Our target was the Glyoxalase/fosfomycin resistance/dioxygenase domain-containing protein.

Target sequence: MTLEVAIFLSMNGRAKEALTFYKKQLGAKELLVVTYEEMAQRDPSFQLTEENKHFISHSVLQIGKTKIMIAEESMDPTETVTIGNNFSLCIQSADLVEIQTLYSNLTSDKRVKIILPLNQIIFSGAYAILEDPFGVQIQLMHDERLNR

Starting minibinder sequence: GLSPKERIELHRELLQAGLAYLSIMEDVLEKLGNFEQAKKAKDSLADLEKNGAKMSIEELKQFVRRAQVRFSDVEAPAIQARFSRRFERLFSKN

Predicted complex (target, then binder):
């Protein structure tokens, strides 16, 4: 099977901040970053301002097996970016220490909201629900089934 | 149709968009480590820089369409979508 799913996040001016956060707190690997400044260097029609020169035209991070794509604009440029509560990133590992470390890293940024503190629950030895500074909900889950 | 002034402006805009697209595709491909395809983008850019002013509007449209197909698998959807909208707008002018 060659089908893959990736996550695309529209950050409405905060993409650089989000890249920094995900690299630091989640250990994301940077695969590609193209700034508005870099676009303007190659495209005279690209409108560059002092405010927007560090904005992200497109970027790709790798977290585990999954790519996260981050840009400023929504894919529909006529719509305002809004924050939704109807999805989350579920970050799973068979390694309990890895989950505990991710929880510690994420919550070290005081802007992260703890919805459910890291604790043992019926289906997981370590489970938490967080909201990052960009409104993205994150579930952390220890899952020994990933060792199979 | 387009007036002579409008045709000159369309040619300028289409050439500018094609040059920008190829330059940006080269940069993205280099950042992704796909140096073989980056070289193809660089060669296409050089060709358009050398010959683009002499091309008709229809030749420019065909050149850009071939470039879009050639680089359609470059995985930068926000950038690809931006250029796709720009080219659609330019291609719709007669």
């Amino acid at each position: 099977m060659t089908l893959e799913v990736a996550i695309f996040l529209s950050m409405n001016g905060r993409a650089k901040e989000a890249l920094t956060f995900y690299k630091k707190q989640l250990g994301a690997k940077e695969l590609l970053v193209v700034t508005y400044e870099e676009m303007a260097q190659r495209d005279p029609s690209f409108q560059l301002t002092e405010e927007n020169k560090h904005f992200i035209s497109h970027s790709v991070l790798q977290i585990g097996k999954t790519k996260i794509m981050i840009a400023e604009e929504s894919m529909d440029p006529t719509e305002t970016v809004t924050i939704g509560n109807n999805f989350s990133l579920c970050i799973q590992s068979a390694d309990l220490v890895e989950i505990q470390t991710l929880y510690s890293n994420l919550t070290s940024d005081k802007r992260v909201k703890i919805i459910l503190p890291l604790n043992q629950i019926i289906f997981s030895g370590a489970y938490a629900i967080l909201e990052d500074p960009f409104g993205v909900q994150i579930q952390l889950m220890h899952d020994e089934r990933l060792n199979r | 149709g387009l007036s002579p002034k409008e045709r000159i402006e369309l040619h300028r805009e289409l050439l500018q968009a094609g040059l920008a697209y190829l330059s940006i595709m080269e940069d993205v491909l280099e950042k992704l480590g796909n140096f073989e395809q980056a070289k193809k983008a660089k060669d296409s850019l050089a060709d358009l820089e050398k010959n683009g002013a002499k091309m008709s509007i229809e030749e420019l449209k065909q050149f850009v369409r071939r470039a879009q197909v050639r680089f359609s698998d470059v995985e930068a959807p926000a950038i690809q979508a931006r250029f796709s909208r720009r080219f659609e707008r330019l291609f719709s002018k007669n």

Every structure and every change in binding described here was predicted by computer, and none was measured at the bench.

## Variant 1

With Gln16Arg+Ala20Phe+Ser23Thr+Arg82Lys in place, the binder was predicted to fall far short of the starting design, our first reference. Originally, Gln16, Ala20 and Ser23 in the binder's first helix lay against target Pro44, Asp43 and Arg42, respectively. Binder Arg82, in the fourth helix, touched target Phe46 and formed a salt bridge with target Glu73.

The variant could not be placed reliably on the target, so I had no new contacts to compare. A phenyl ring in place of alanine's methyl group may have crowded the target's loop, but any of the substitutions could have contributed.

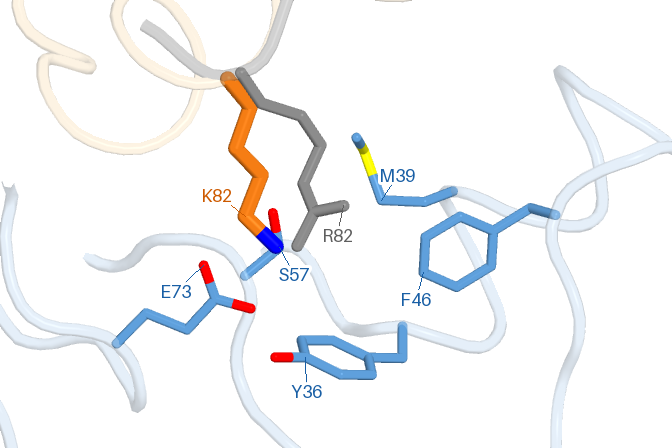
Arg82Lys, with the old side chain in gray, the new one in orange, and target residues including Met39, Phe46 and Glu73 in blue. Each close-up shows one of several predicted models, with close polar atoms joined by dashes; the text goes by what most predictions agree on, which may be fewer bonds.

## Variant 2

The way I read the prediction, Ser23Tyr was a non-event for binding. Tyrosine rested against target Arg42, just as serine had. Farther along the first helix, binder Lys31 picked up a contact with target Val34, while binder Asp27 lost its close packing against target Arg42. The position apparently had room for a ring but little use for one, and the reference kept its serine.

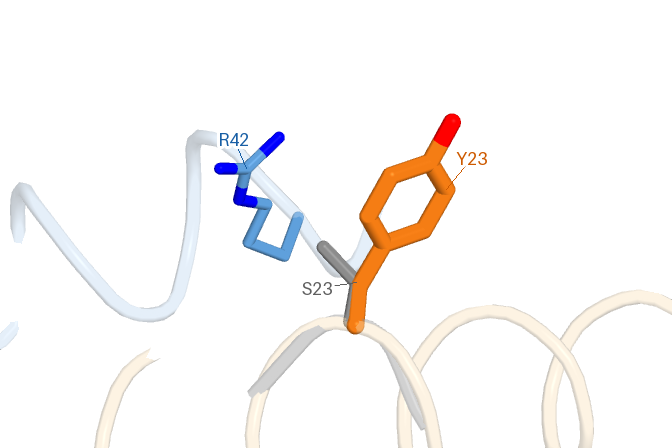
Ser23Tyr beside target Arg42.

## Variant 3

Predicted binding by the Val28Lys variant trailed that of the reference by a wide margin. Binder Val28, in the first helix, had made a hydrophobic contact with Leu32 on a target strand. With lysine there, no trustworthy bound arrangement emerged. Because this substitution came alone, we can assign it the loss, and I inferred that a long, charged side chain was a poor partner for that nonpolar patch.

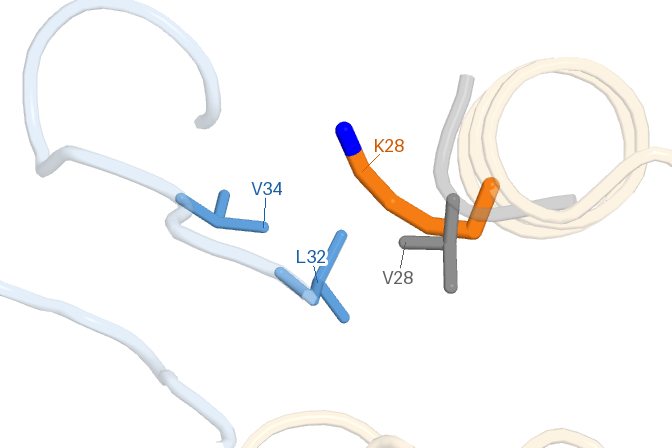
Val28Lys with target Leu32 and Val34.

## Variant 4

Ala20Ile+Asp27Asn+Ala78Ser+Phe83Ile left the binder's computed hold on the target looser than that of the reference. Binder Ile20 reached target Arg42 and Pro44 as well as Asp43. Binder Ser78 gained a hydrogen bond to target His58 but gave up alanine's contact with target Phe8, and Ile83 lost phenylalanine's faint contacts with target Met39 and Asp43.

Meanwhile, binder Asn27 offered target Arg42 a hydrogen bond in place of a salt bridge. Binder Ser23 came away from that arginine, and binder Arg85 lost its salt bridge with target Glu73. The losses presumably outweighed the gains, though I could not single one out.

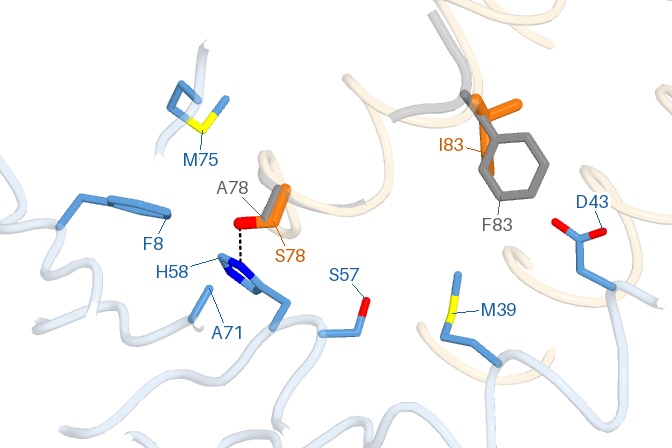
Ala78Ser+Phe83Ile among target residues including Phe8, Met39, Asp43 and His58.

## Variant 5

With Asp27Leu in place, the binder was predicted to outbind the reference. This first-helix position gave up its salt bridge with target Arg42 but still leaned against that residue. Elsewhere, binder Lys31 gained a contact with target Val34, and the backbone of binder Ala78 formed a hydrogen bond with target His58.

Why might leucine suit an arginine? Below its charged tip, arginine has a hydrocarbon stem, and covering it may have been worth more than a salt bridge competing with water. This variant became the reference.

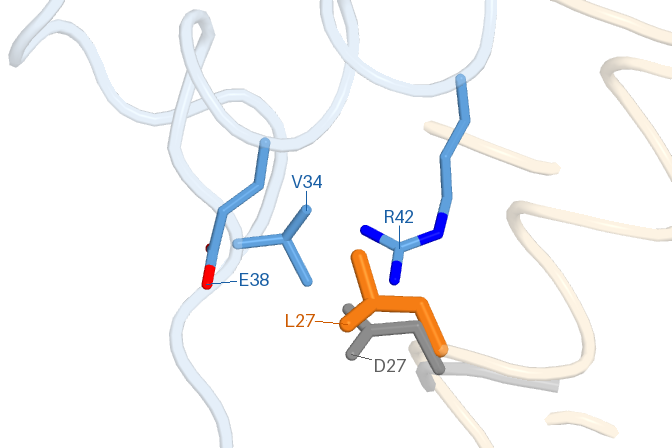
Asp27Leu with target Val34, Glu38 and Arg42.

## Variant 6

As I saw it, Gln16Glu+Val64Ala+Arg86Glu+Asn94Ser was a predicted loss for binding against the new reference. Binder Arg86, in the fourth helix, had formed a salt bridge with target Asp43 and a hydrogen bond with target Ser45. Glutamate kept neither, plausibly because the aspartate repelled it.

Binder position 16 also lost touch with target Pro44, while positions 64 and 94 had no lasting contact before or after. The backbone bond from binder Ala78 to target His58 disappeared, as did the salt bridge from binder Arg82 to target Glu73, so the charge reversal was only one suspect.

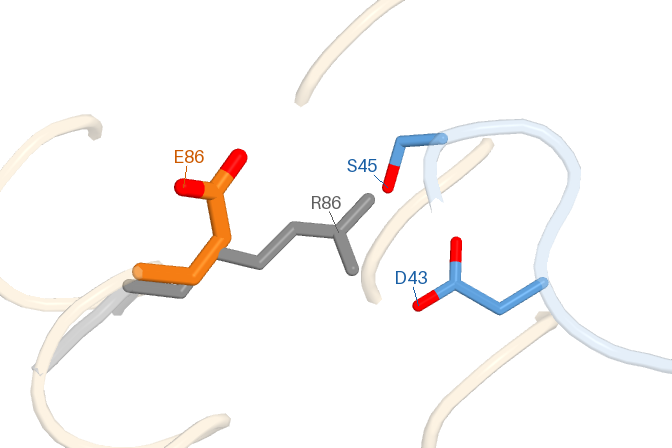
Arg86Glu with target Asp43 and Ser45.

## Variant 7

Modelled binding by the Leu27Asn+Leu32Val+Ala76Val+Arg82Glu variant fell behind that of the reference. Binder Asn27 stayed against target Arg42 and added a hydrogen bond, and the new valines at 32 and 76 preserved contacts with target Leu32 and His58, respectively. Binder Glu82, however, only grazed target Phe46 and lost the salt bridge to target Glu73, whose charge it now shared.

Although binder Ile79 newly reached target Ser57, the contacts with target Val34 and His58 that had arrived with Leu27 were gone. Removing that leucine and introducing an acid could both have hurt.

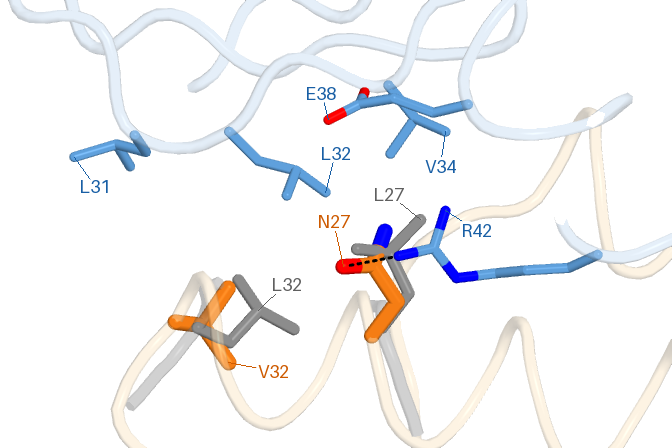
Leu27Asn+Leu32Val near target Leu31, Leu32, Val34, Glu38 and Arg42.

## Variant 8

Val28Ile+Ile79Val+Arg82Leu+Phe83Trp left the predicted grip much looser than that of the reference. Binder Ile28 touched target Val34 as well as Leu32, and binder Trp83 settled against target Asp43. But Ile79, in the binder's fourth helix, had nestled among target Val34, Met39 and His58, whereas the shorter valine merely brushed Ser57 and His58.

Binder Leu82 traded target Phe46 and Glu73 for a glancing contact with Met39, and binder Ala78 lost its backbone hydrogen bond. My inference was that the smaller side chains left this part of the interface underfilled.

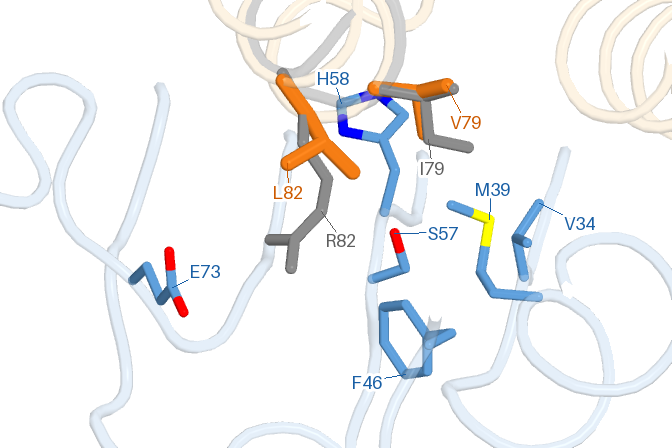
Ile79Val+Arg82Leu with target residues including Val34, Met39, Phe46, His58 and Glu73.

## Variant 9

With Ala20Arg+Ala76Asn+Ile79Tyr+Phe83His in place, the binder was expected to underperform the reference badly. Binder Arg20 added target Pro44 to its contact with Asp43, binder Asn76 remained against target His58, and His83 made no stable contact.

Binder Tyr79 retained target Met39 and His58 but lost Val34, and its neighbours, binder Pro77 and Ala78, both let go of target His58. A bulky ring may have pushed this segment out of position, although the accompanying substitutions left that uncertain.

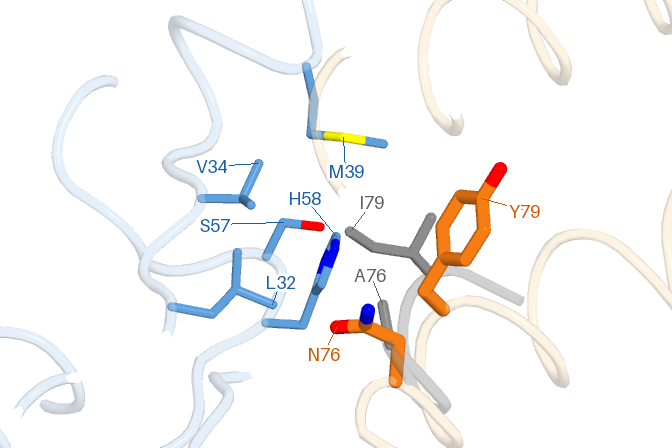
Ile79Tyr+Ala76Asn with target Leu32, Val34, Met39, Ser57 and His58.

## Variant 10

To my eye, Leu32Val+Ile79Val+Phe83His+Arg86Gln was a large loss for computed binding relative to the reference. Binder positions 32 and 83 changed little in their contacts, but Val79 held on to target Met39 alone. Neutral Gln86 lost the salt bridge with target Asp43 and scarcely reached Ser45.

The surrounding interface shifted too. Binder Arg82 switched its salt bridge from target Glu73 to Asp43, and binder Glu75 picked up target His58 and Met69. Binder Val28 left target Leu32, and Ala78 lost its backbone bond. The new contacts apparently could not replace the old ones.

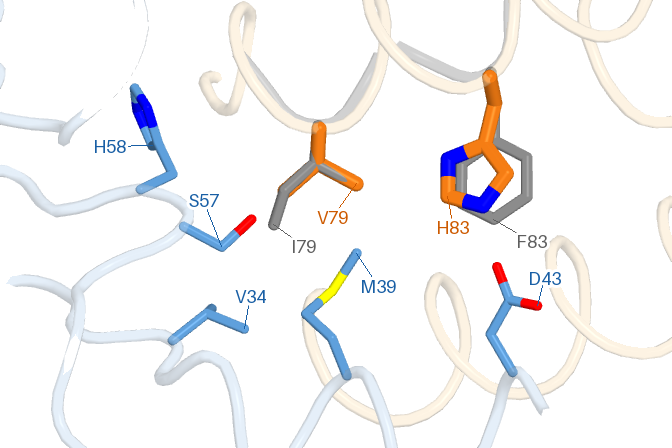
Ile79Val+Phe83His with target Val34, Met39, Asp43, Ser57 and His58.

## Variant 11

Predicted binding by the Gln16Glu+Ala78Ser+Arg82Tyr+Glu88Lys variant surpassed that of the reference. Binder Tyr82 surrendered the salt bridge with target Glu73, but lay against both Met39 and Phe46 and hydrogen-bonded to Asp43. Tyrosine seemed suited to this mixed surface, offering a ring to the nonpolar residues and a hydroxyl to the acid.

Binder Ser78 lost target Phe8 but added a side-chain hydrogen bond to target His58 alongside the backbone one. Binder Glu16 kept target Pro44 and bonded to Ser45, while position 88 stayed out of contact. Glu16 and Ser78 had each appeared in a losing combination, so it was tempting to credit tyrosine, but no variant isolated it. All four were carried into the new reference.

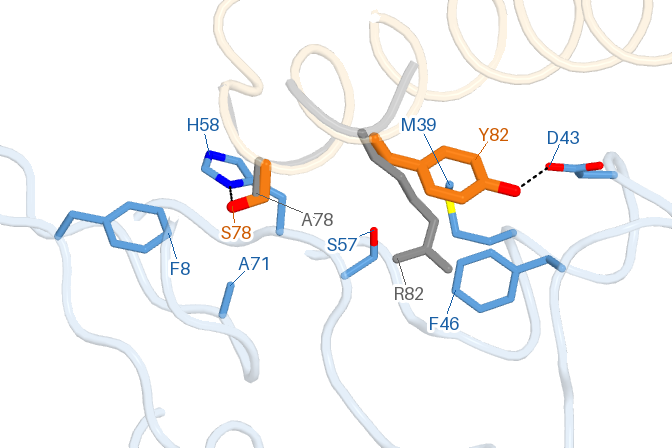
Ala78Ser+Arg82Tyr among target residues including Phe8, Met39, Asp43, Phe46 and His58.

## Variant 12

Gln62Ala left the binder's modelled hold about where it was in the reference. Neither side chain at this third-helix position made lasting contact with the target, so trimming it presumably removed nothing the interface needed. The substitution was not kept.

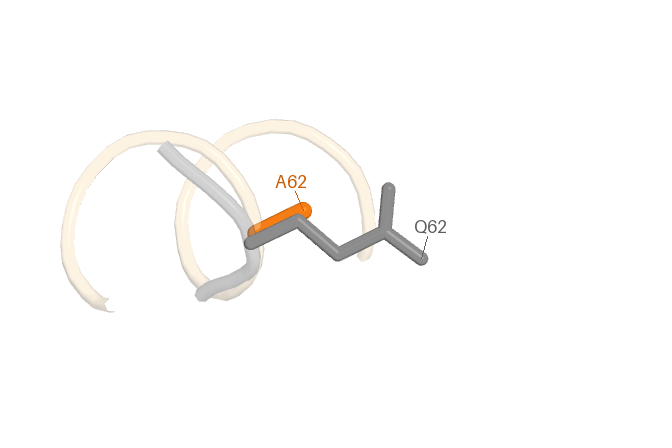
Gln62Ala, with no target residue close enough to be drawn.

## Variant 13

With Lys54Arg in place, the binder was predicted to roughly match the reference. This swap in the second helix preserved the positive charge, and neither residue engaged the target. The reference retained lysine.

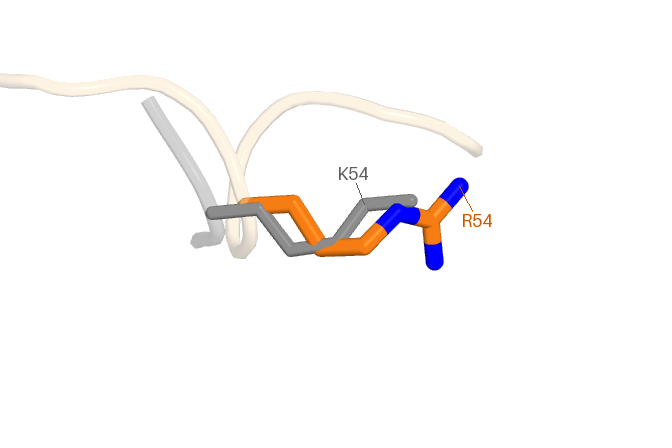
Lys54Arg, with no target residue within drawing range.

## Variant 14

The way I read it, Leu19Glu made little difference to predicted binding. Position 19 sat in the binder's first helix beside residues that met the target, yet neither leucine nor glutamate made a steady contact. Adjacent side chains in a helix point in different directions, which may explain why the new charge was tolerated. The reference stayed unchanged.

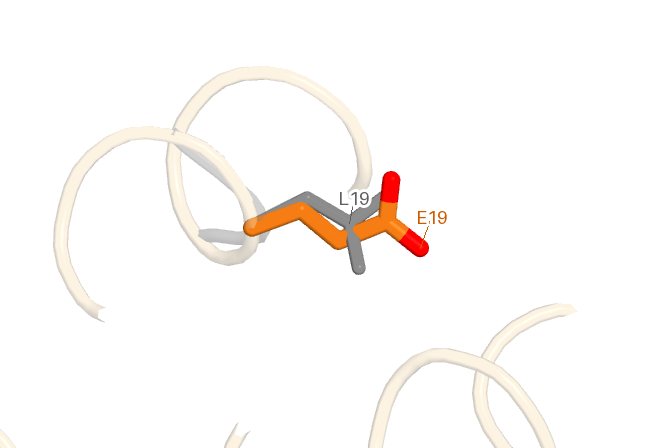
Leu19Glu, with no target residue near enough to appear.

## Variant 15

Computed binding by the Phe35Glu variant resembled that of the reference. Exchanging an aromatic ring for an acid was a drastic chemical change, but this second-helix position had no regular partner on the target in either form. It was not carried forward.

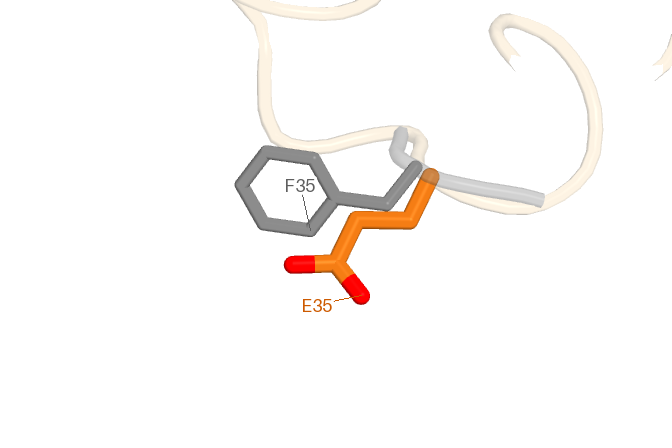
Phe35Glu, with no target residue close enough to show.

## Variant 16

Ala76Ser+Ser78Gln+Ile79Leu+Arg85Ile left the predicted hold far looser than that of the reference. Binder Ser76 still touched target His58. Binder Gln78 reached target Phe8 and stayed against His58, but the hydrogen bonds to that histidine vanished, and Leu79 kept target Met39 and His58 while losing Val34.

Binder Ile85 lost arginine's salt bridge with target Glu73 and its contact with target Pro77. The binder's own Pro77 left target His58, and its Glu16 stopped bonding to target Ser45. I suspected that this segment needed a precise fit, though the blame could not be divided.

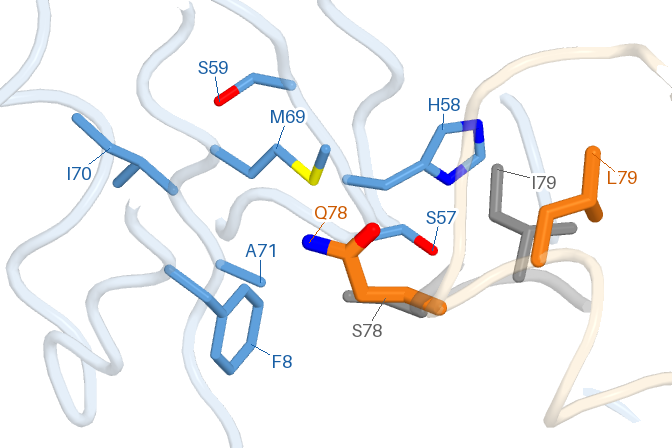
Ser78Gln+Ile79Leu with target residues including Phe8, Ser57, His58 and Met69.

## The resulting design and its lessons

The best design overall was variant 11, which carried Gln16Glu+Asp27Leu+Ala78Ser+Arg82Tyr+Glu88Lys and was predicted to bind far better than the start.

Final sequence: GLSPKERIELHRELLEAGLAYLSIMELVLEKLGNFEQAKKAKDSLADLEKNGAKMSIEELKQFVRRAQVRFSDVEAPSIQAYFSRRFKRLFSKN

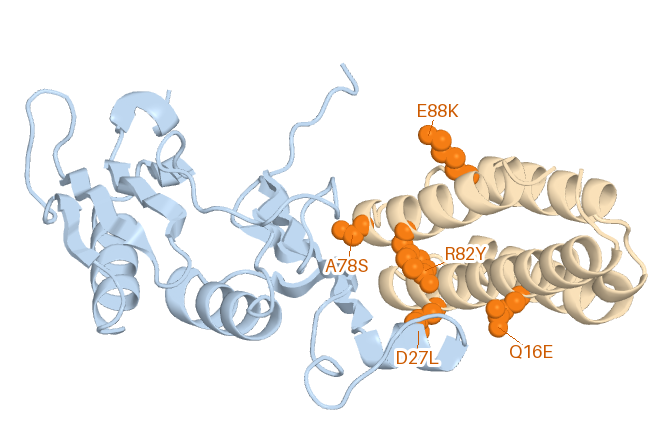
The whole final complex, with the target in pale blue, the binder in pale orange and the side chains that differ from the start as orange spheres.

So what did this target want? Along the binder's first helix, the predictions favored nonpolar side chains: Ile24 and Leu27 against target Arg42, and Val28 and Leu32 against target Leu32. The cleanest evidence, from single substitutions, was for leucine over aspartate at 27 and against lysine at 28. Polar contacts flanked this patch, joining binder Glu16 to target Ser45 and binder Lys31 to target Glu38 and the Val33 backbone.

In and just before the fourth helix, the favored combination had a small hydrogen-bonding serine at 78 for target His58, isoleucine at 79 for target Val34, Met39 and His58, and tyrosine at 82 for target Met39, Phe46 and Asp43. Binder Pro77 rested on target His58 and Met69, while binder Glu75, Arg85 and Arg86 paired with target Lys67, Glu73 and Asp43, respectively.

The predictions argued against replacing binder Ile79, putting an acid at 82, or removing the arginines at 85 and 86, although each of those changes came only alongside others. Single substitutions away from the interface made little difference. What the predictions rewarded was close nonpolar packing supported by well-placed hydrogen bonds, even at the price of a salt bridge.